# Designing a nanobody against a Corynebacterium RelE family toxin

Burying a hydrophobic patch is harder when carboxylates border it, because a binder that displaces their water must offer polar partners in return. That was the problem posed by this site on a type II toxin-antitoxin system RelE family toxin from Corynebacterium. All structures and binding outcomes below came from a structure prediction model, and none were measured.

Target sequence: MKFTKQATKELRKIRQGNPDIFRKIRESIKDLAENPFPNGYKKLKGEDDAYRIRVGSYRVLYTVKDAELLIEVFRVGPRGDVYKHITQ

Starting nanobody (VHH): QVQLQESGGGLVQAGGSLRLSCAASGRTSDIYTMGWFRQAPGKEREFVTAISRSGRGINYADSVKGRFTISRDNAKNTAYLQMNSLKPEDTAVYYCAGYKGFVRPEASAYAYWGQGTQVTVSS

Structure prediction before any mutation:
Amino acid sequence: MKFTKQATKELRKIRQGNPDIFRKIRESIKDLAENPFPNGYKKLKGEDDAYRIRVGSYRVLYTVKDAELLIEVFRVGPRGDVYKHITQ
Amino acid sequence: QVQLQESGGGLVQAGGSLRLSCAASGRTSDIYTMGWFRQAPGKEREFVTAISRSGRGINYADSVKGRFTISRDNAKNTAYLQMNSLKPEDTAVYYCAGYKGFVRPEASAYAYWGQGTQVTVSS
């Protein structure tokens, strides 16, 4: 499991502003390491091997590399914020 | 370099049970995930369930959740599918599949396939 610099910054901001949702996000990310395709996952448009899960009004965006058995979280935040990068 | 062989299929009445087995041989280090897909006549192959080598990554299709249980014996390189409370709509050819990645529902992700075993559930 890896985190980009942006996802790390986003997680710190969420922890400061809403520790209850941060805890739920942390648990959901932990579960991804065991199963990156849980119920309610969605493949992102236009990105190969990029996906998202929902945690309340928040989204966790991640990539999966099967050959390396590696998951990388690259965005975490409210749904309106996280998709700006993907539509560009 | 990997061979998958299913066994345990057959004819069973609705409400009955069957247990499928899938034995892997050859370069089994190339298999992290083992799973089951099924195909009924005139339909596309659909995901049933799969299990990771650790046994902690497990997914079930909604249509079988609560009735089917996947398990795995790594010492025997064998995956098992316990099918309970069988329904006529479970009638299909069941294919074992495997590959080196995480559990995925997409058949296209799987590199190795068995020849299939028929499961027929009569009403």

Numbering runs sequentially along each chain, with no antibody scheme.

In the starting model, the binder's CDR3 residue F102 rested against target P36, V64, D66, L69, L70 and I71, and its backbone hydrogen-bonded to D66. Binder R104 formed salt bridges with target D49 and D66, hydrogen-bonded to Y51 and lay against F37. Binder Y99 also hydrogen-bonded to target D66, while Y32 (CDR1) met target L69 and R56 (CDR2) met target E34.

Each design was built on and compared with the best so far, called the reference.

## V103->T + P105->G

V103->T + P105->G was predicted to weaken binding. These CDR3 residues had only grazed target F37 and Y41, respectively, and the variant had no reliable pose. Trading proline for glycine may have loosened the loop, although the more polar threonine could also have contributed.

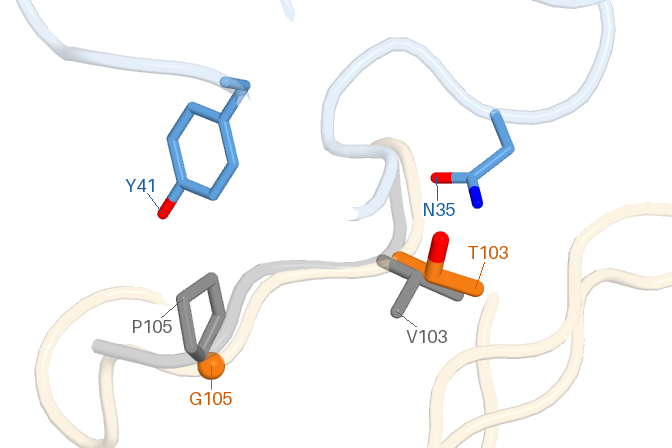
V103->T + P105->G near target N35 and Y41, with old side chains in gray, new ones in orange and target residues in blue. The close-ups each come from a single predicted structure, whose polar contacts are dashed; some don't hold up in repeat predictions, and the text doesn't count them.

## G101->E + R104->Y

The calculation strongly disfavored G101->E + R104->Y and could not place the binder with confidence. Tyrosine could not reproduce the salt bridges of R104, and glutamate added negative charge where G101 had skimmed target D66 and L69. Both plausibly suited this acidic surface poorly.

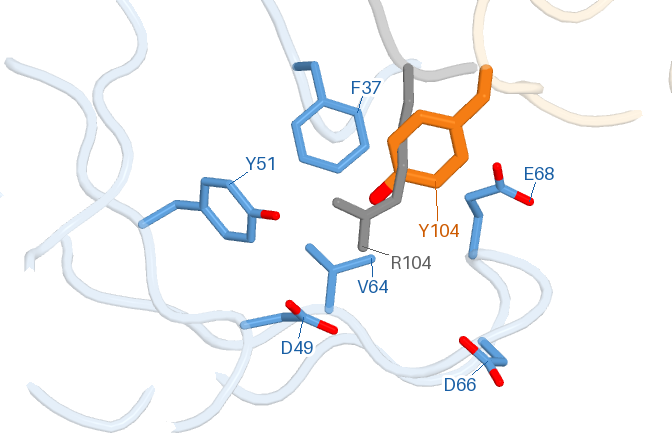
R104->Y with target F37, D49, Y51 and D66.

## G101->H + V103->Y

With G101->H + V103->Y, the nanobody was predicted to bind worse. Both original residues flanked F102 and touched the target only lightly. Rings on either side may have crowded the phenylalanine, but the pose was too uncertain to tell.

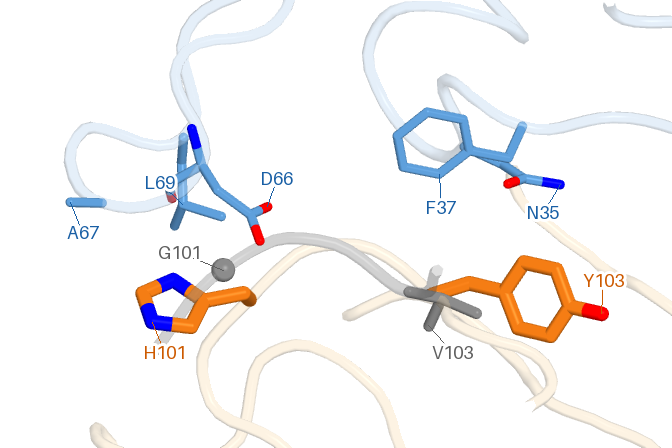
G101->H + V103->Y beside target F37, D66 and L69.

## G101->H + F102->I + R104->K

G101->H + F102->I + R104->K was expected to reduce affinity sharply, and no dependable pose emerged. Isoleucine kept the hydrophobicity of F102 without its flat ring. Lysine kept the charge of R104 without the guanidinium group that can engage several partners at once. Either loss, or the histidine, could have been responsible.

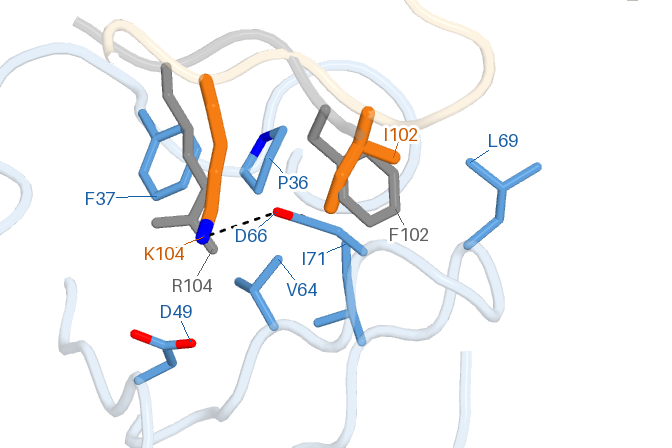
F102->I + R104->K among target P36, D49, D66 and I71.

## G57->D

On its own, G57->D was predicted to impair binding. This CDR2 glycine had brushed target E34 and N35, whereas the variant's placement was uncertain. Aspartate may have been repelled by E34 or disturbed a turn that needed glycine.

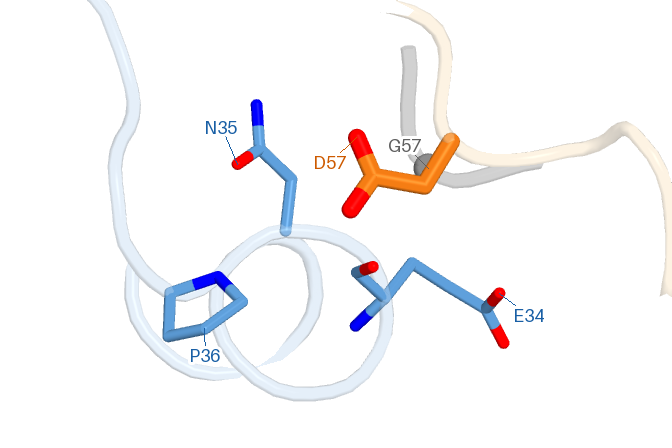
G57->D near target E34, N35 and P36.

## Y99->L + G101->M + E106->S

Y99->L + G101->M + E106->S was predicted to bind far worse, without a convincing pose. Leucine could not donate the tyrosine's hydrogen bond to target D66, methionine added bulk beside F102, and serine replaced a glutamate that had just reached target Y41. Their effects could not be separated.

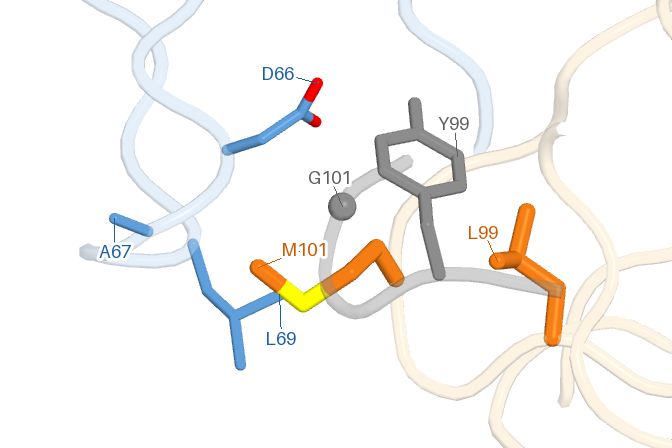
Y99->L + G101->M near target D66, A67 and L69.

## Y99->T + V103->I

Y99->T + V103->I was predicted to improve binding and became the reference. T99 made no lasting target contact, so the tyrosine's hydrogen bond to D66 was evidently dispensable here. I103 lightly touched target E34 as well as F37, and binder S52 in CDR2 gained a hydrogen bond to E34. The pair may have let the nanobody settle differently against the target.

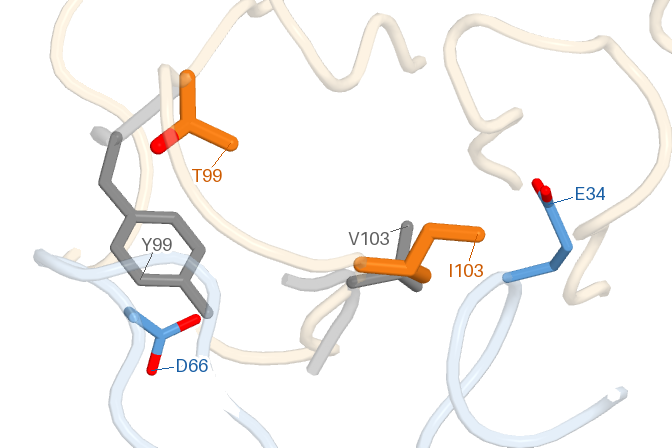
Y99->T + V103->I with target E34 and D66.

## S52->R + S54->G + R104->G

A large loss of affinity was expected for S52->R + S54->G + R104->G. Both serines had hydrogen-bonded to target E34 in the reference, and glycine at 104 removed the side chain bridging target D49 and D66. Arginine at 52 could in principle have paired with E34, but the model found no credible arrangement.

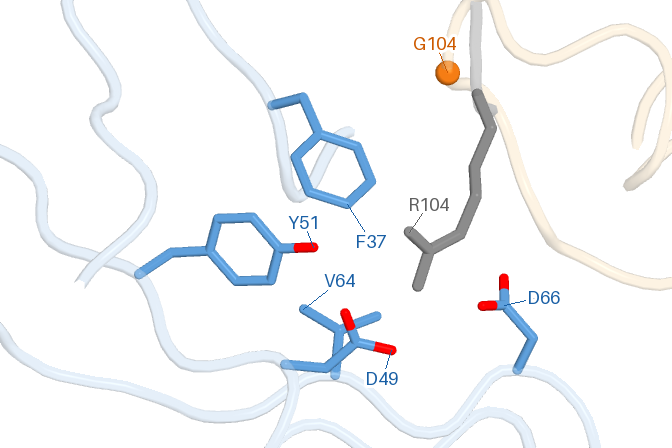
R104->G laid onto the reference pose, with target F37, D49, Y51 and D66.

## S54->N + F102->R

S54->N + F102->R was predicted to weaken binding greatly, leaving the pose unresolved. Arginine put a charge where phenylalanine had covered the target's hydrophobic patch, probably a costly exchange even with D66 nearby. Asparagine may also have disrupted the serine's hydrogen bond to target E34.

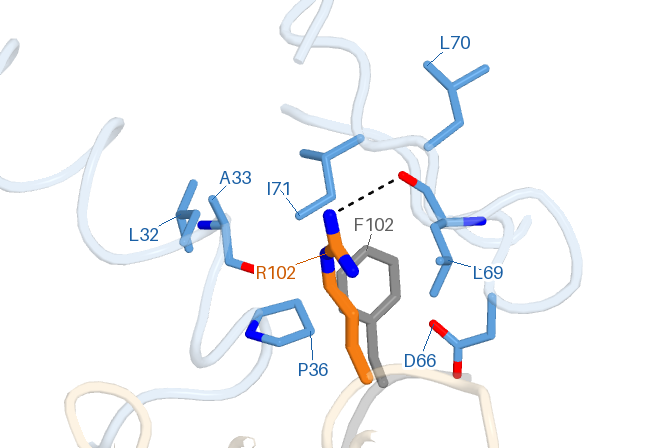
F102->R among target P36, D66, L69 and I71.

## S52->L + F102->R

S52->L + F102->R was strongly disfavored by the calculation, again with no trustworthy pose. Leucine lacked the hydroxyl that had bonded to target E34. The recurrence of R102 cast suspicion on it, although both designs carrying it also altered a serine.

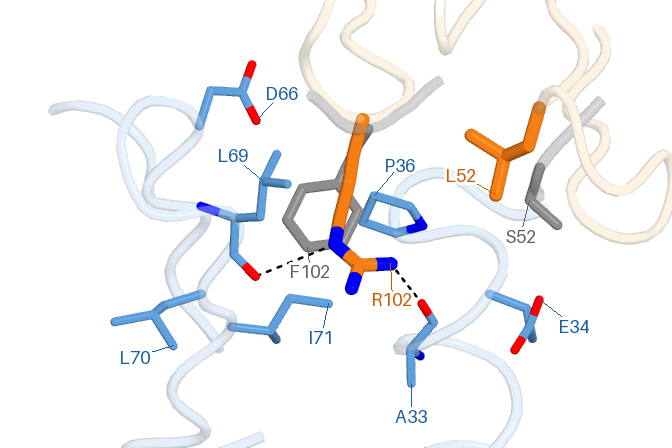
S52->L + F102->R near target E34, P36, L69 and I71.

## F102->M

F102->M was predicted to bind worse. Methionine kept the backbone hydrogen bond to target D66 and still lay against P36, L69 and I71, but lost the packing with V64, D66 and L70. Elsewhere, the backbone of binder I58 bonded to target N35, binder N59 bonded to the backbone of target F37, and binder P105 settled against F37. These gains did not compensate, suggesting that the broad ring filled the patch better than a flexible chain.

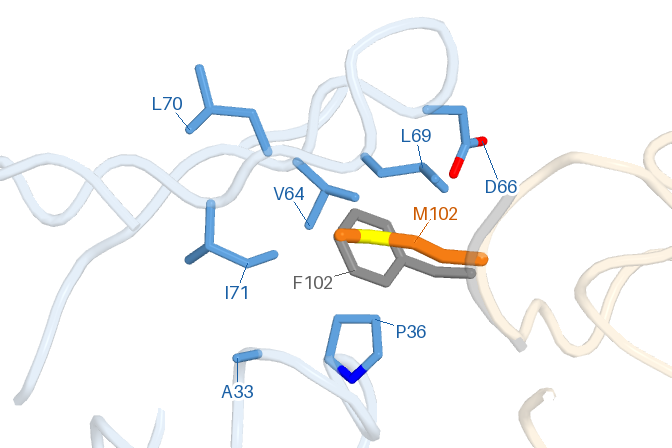
F102->M with target P36, V64, L69, L70 and I71.

## R53->W + T99->Y + I103->V

R53->W + T99->Y + I103->V was predicted to impair binding severely, and the pose became unreliable. It undid the earlier favorable pair and put a bulky indole between the CDR2 serines. Neither R53 nor T99 had held a steady target contact, and I103 only marginal ones, so lost contacts explained little.

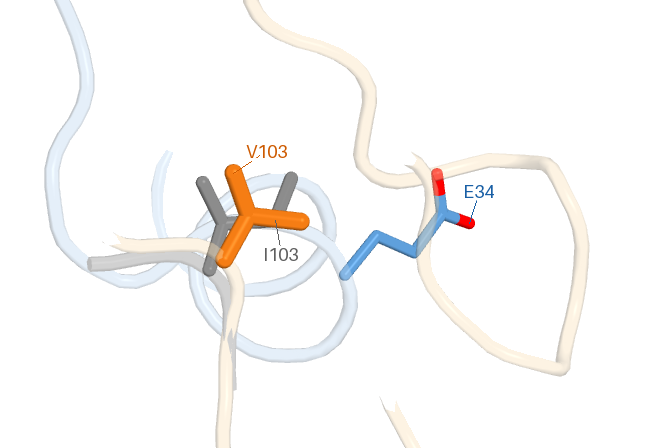
I103->V near target E34.

## K100->D + G101->H + F102->Q

The calculation heavily disfavored K100->D + G101->H + F102->Q and gave no clear binding mode. K100 and G101 had skimmed target L69. Reversing a charge near the acidic surface, enlarging the glycine and putting a polar amide on the hydrophobic patch were all plausible liabilities.

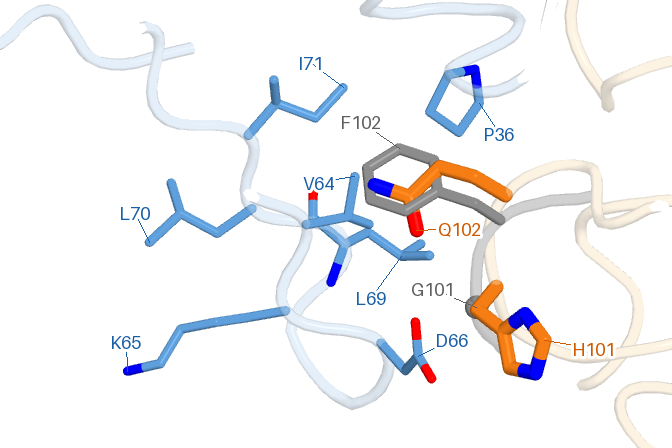
G101->H + F102->Q near target P36, D66, L69 and I71.

## Y32->H

Y32->H was expected to enhance affinity and became the reference. Histidine in CDR1 rested against target L69 just as tyrosine had, so the contacts did not explain the gain. The smaller ring may simply have fitted more comfortably.

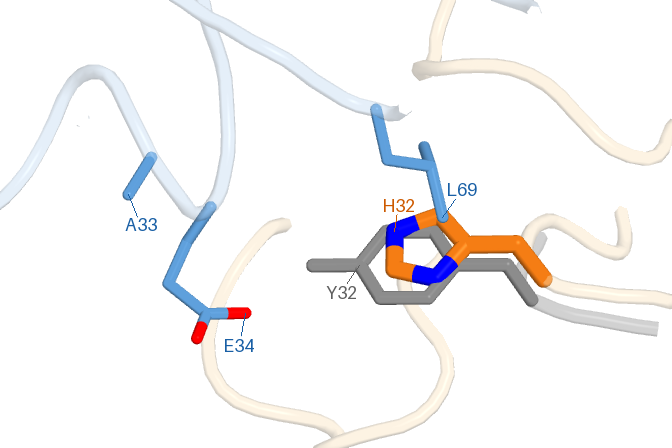
Y32->H with target A33, E34 and L69.

## P105->Q + A109->R + A111->D

P105->Q + A109->R + A111->D was predicted to strengthen binding, and all three CDR3 mutations entered the reference. Where alanine had made no lasting contact, R109 formed salt bridges with target D49 and D66, the same carboxylates that R104 engaged. Q105 gave up the proline's faint contact with target Y41, and position 111 stayed clear of the target. The added positive charge was the likeliest cause, although it was not tested alone.

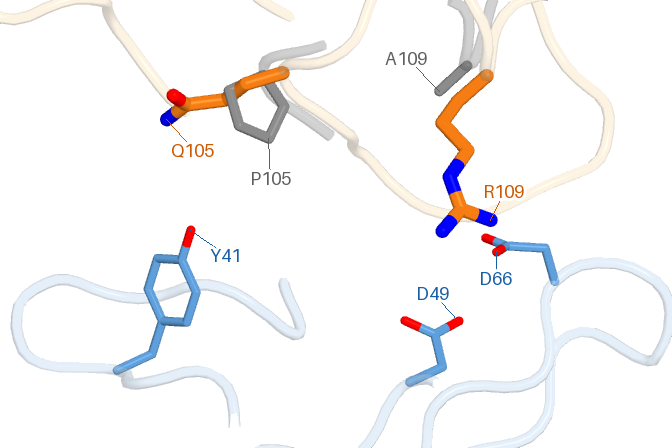
P105->Q + A109->R with target Y41, D49 and D66.

## G101->R + F102->Y + I103->H

G101->R + F102->Y + I103->H was predicted to bind much worse, with no well-defined pose. Tyrosine preserved the ring but added a hydroxyl against a largely nonpolar patch. Its neighbors changed too, with arginine replacing glycine and histidine replacing an isoleucine that had grazed target E34, P36 and F37, so tyrosine alone could not be blamed.

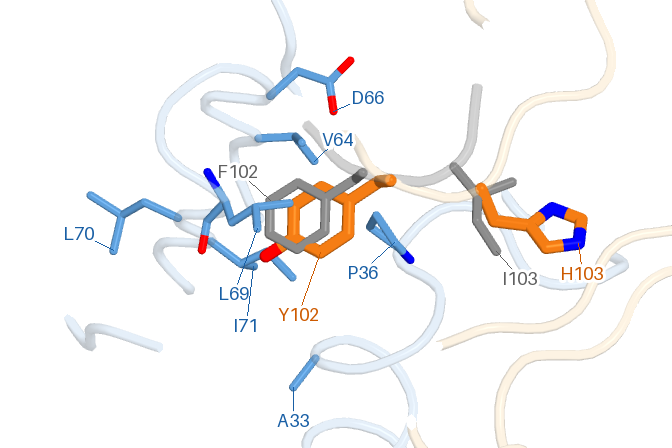
F102->Y + I103->H near target P36, V64, D66 and L69.

## G101->A + F102->E

G101->A + F102->E was expected to reduce affinity greatly, and the binder could not be docked reliably. Glutamate replaced the ring with a carboxylate, amid hydrophobic residues and next to target D66. That mismatch probably mattered more than the alanine's extra methyl group.

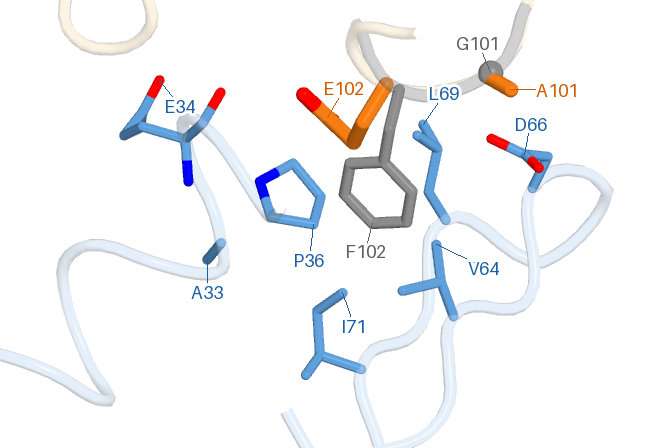
G101->A + F102->E laid onto the reference pose, with target P36, V64, D66 and L69.

## I58->T

I58->T was predicted to leave binding about the same and was not retained. In CDR2, a glancing contact with target N35 became a backbone hydrogen bond. That bond did not directly involve the threonine hydroxyl and brought no evident advantage.

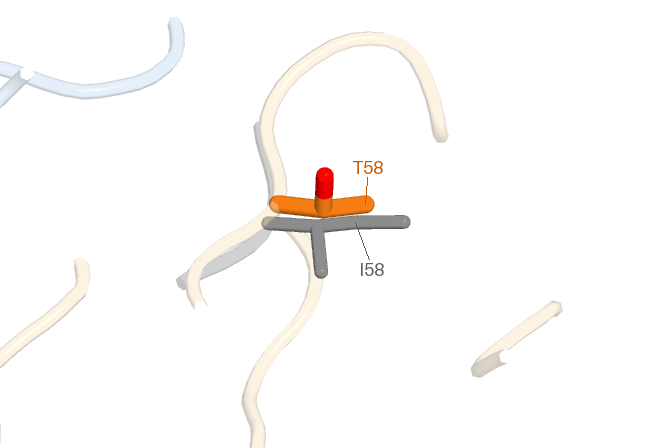
I58->T, with no target residue close enough to be drawn.

## H32->Y + T99->V + D111->A

H32->Y + T99->V + D111->A was predicted to weaken binding considerably. Y32 still lay against target L69, and positions 99 and 111 made no steady target contact before or after, so the contacts offered no explanation. Reversing Y32->H probably contributed, and losing the polar groups at 99 and 111 may have altered the shape of CDR3.

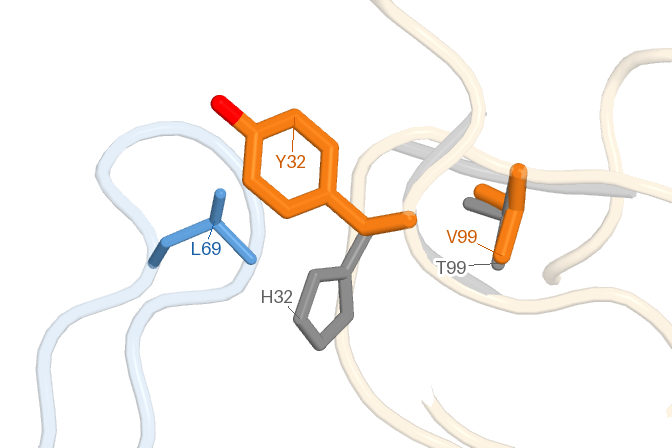
H32->Y + T99->V with target L69.

## What this target wants from a binder

The best design carried Y32->H + Y99->T + V103->I + P105->Q + A109->R + A111->D. It was predicted to bind far better than the starting nanobody, with moderate confidence in the modelled interface.

Final sequence: QVQLQESGGGLVQAGGSLRLSCAASGRTSDIHTMGWFRQAPGKEREFVTAISRSGRGINYADSVKGRFTISRDNAKNTAYLQMNSLKPEDTAVYYCAGTKGFIRQEASRYDYWGQGTQVTVSS

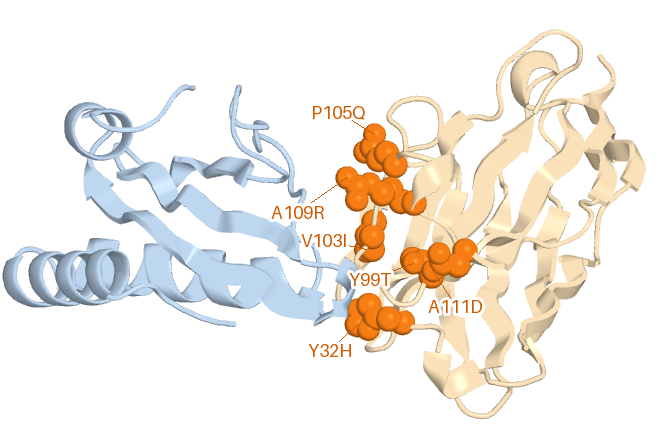
The final complex, with the target in pale blue, the binder in pale orange and side chains that differ from the start as orange spheres.

The predictions favored phenylalanine at binder position 102, covering the patch around target P36, V64, L69, L70 and I71 while its backbone bonded to D66. Beside it, they favored arginines at 104 and 109, paired with target D49 and D66. In CDR2, the preferred design offered the hydroxyls of S52 and S54 to target E34, with R56 lying against that glutamate and N59 hydrogen-bonding to target N35. Histidine was preferred to tyrosine at binder position 32, against target L69, and T99 with I103 was favored as a pair.

The calculation argued against methionine at 102 and aspartate at 57, each tested alone. Every design that replaced G101 or R104, or put a polar or charged residue at 102, was also disfavored, though always with other mutations present. Overall, the predictions favored keeping the aromatic anchor and its neighboring glycine, meeting the target's carboxylates with arginines and hydroxyls, and keeping new negative charge away from them.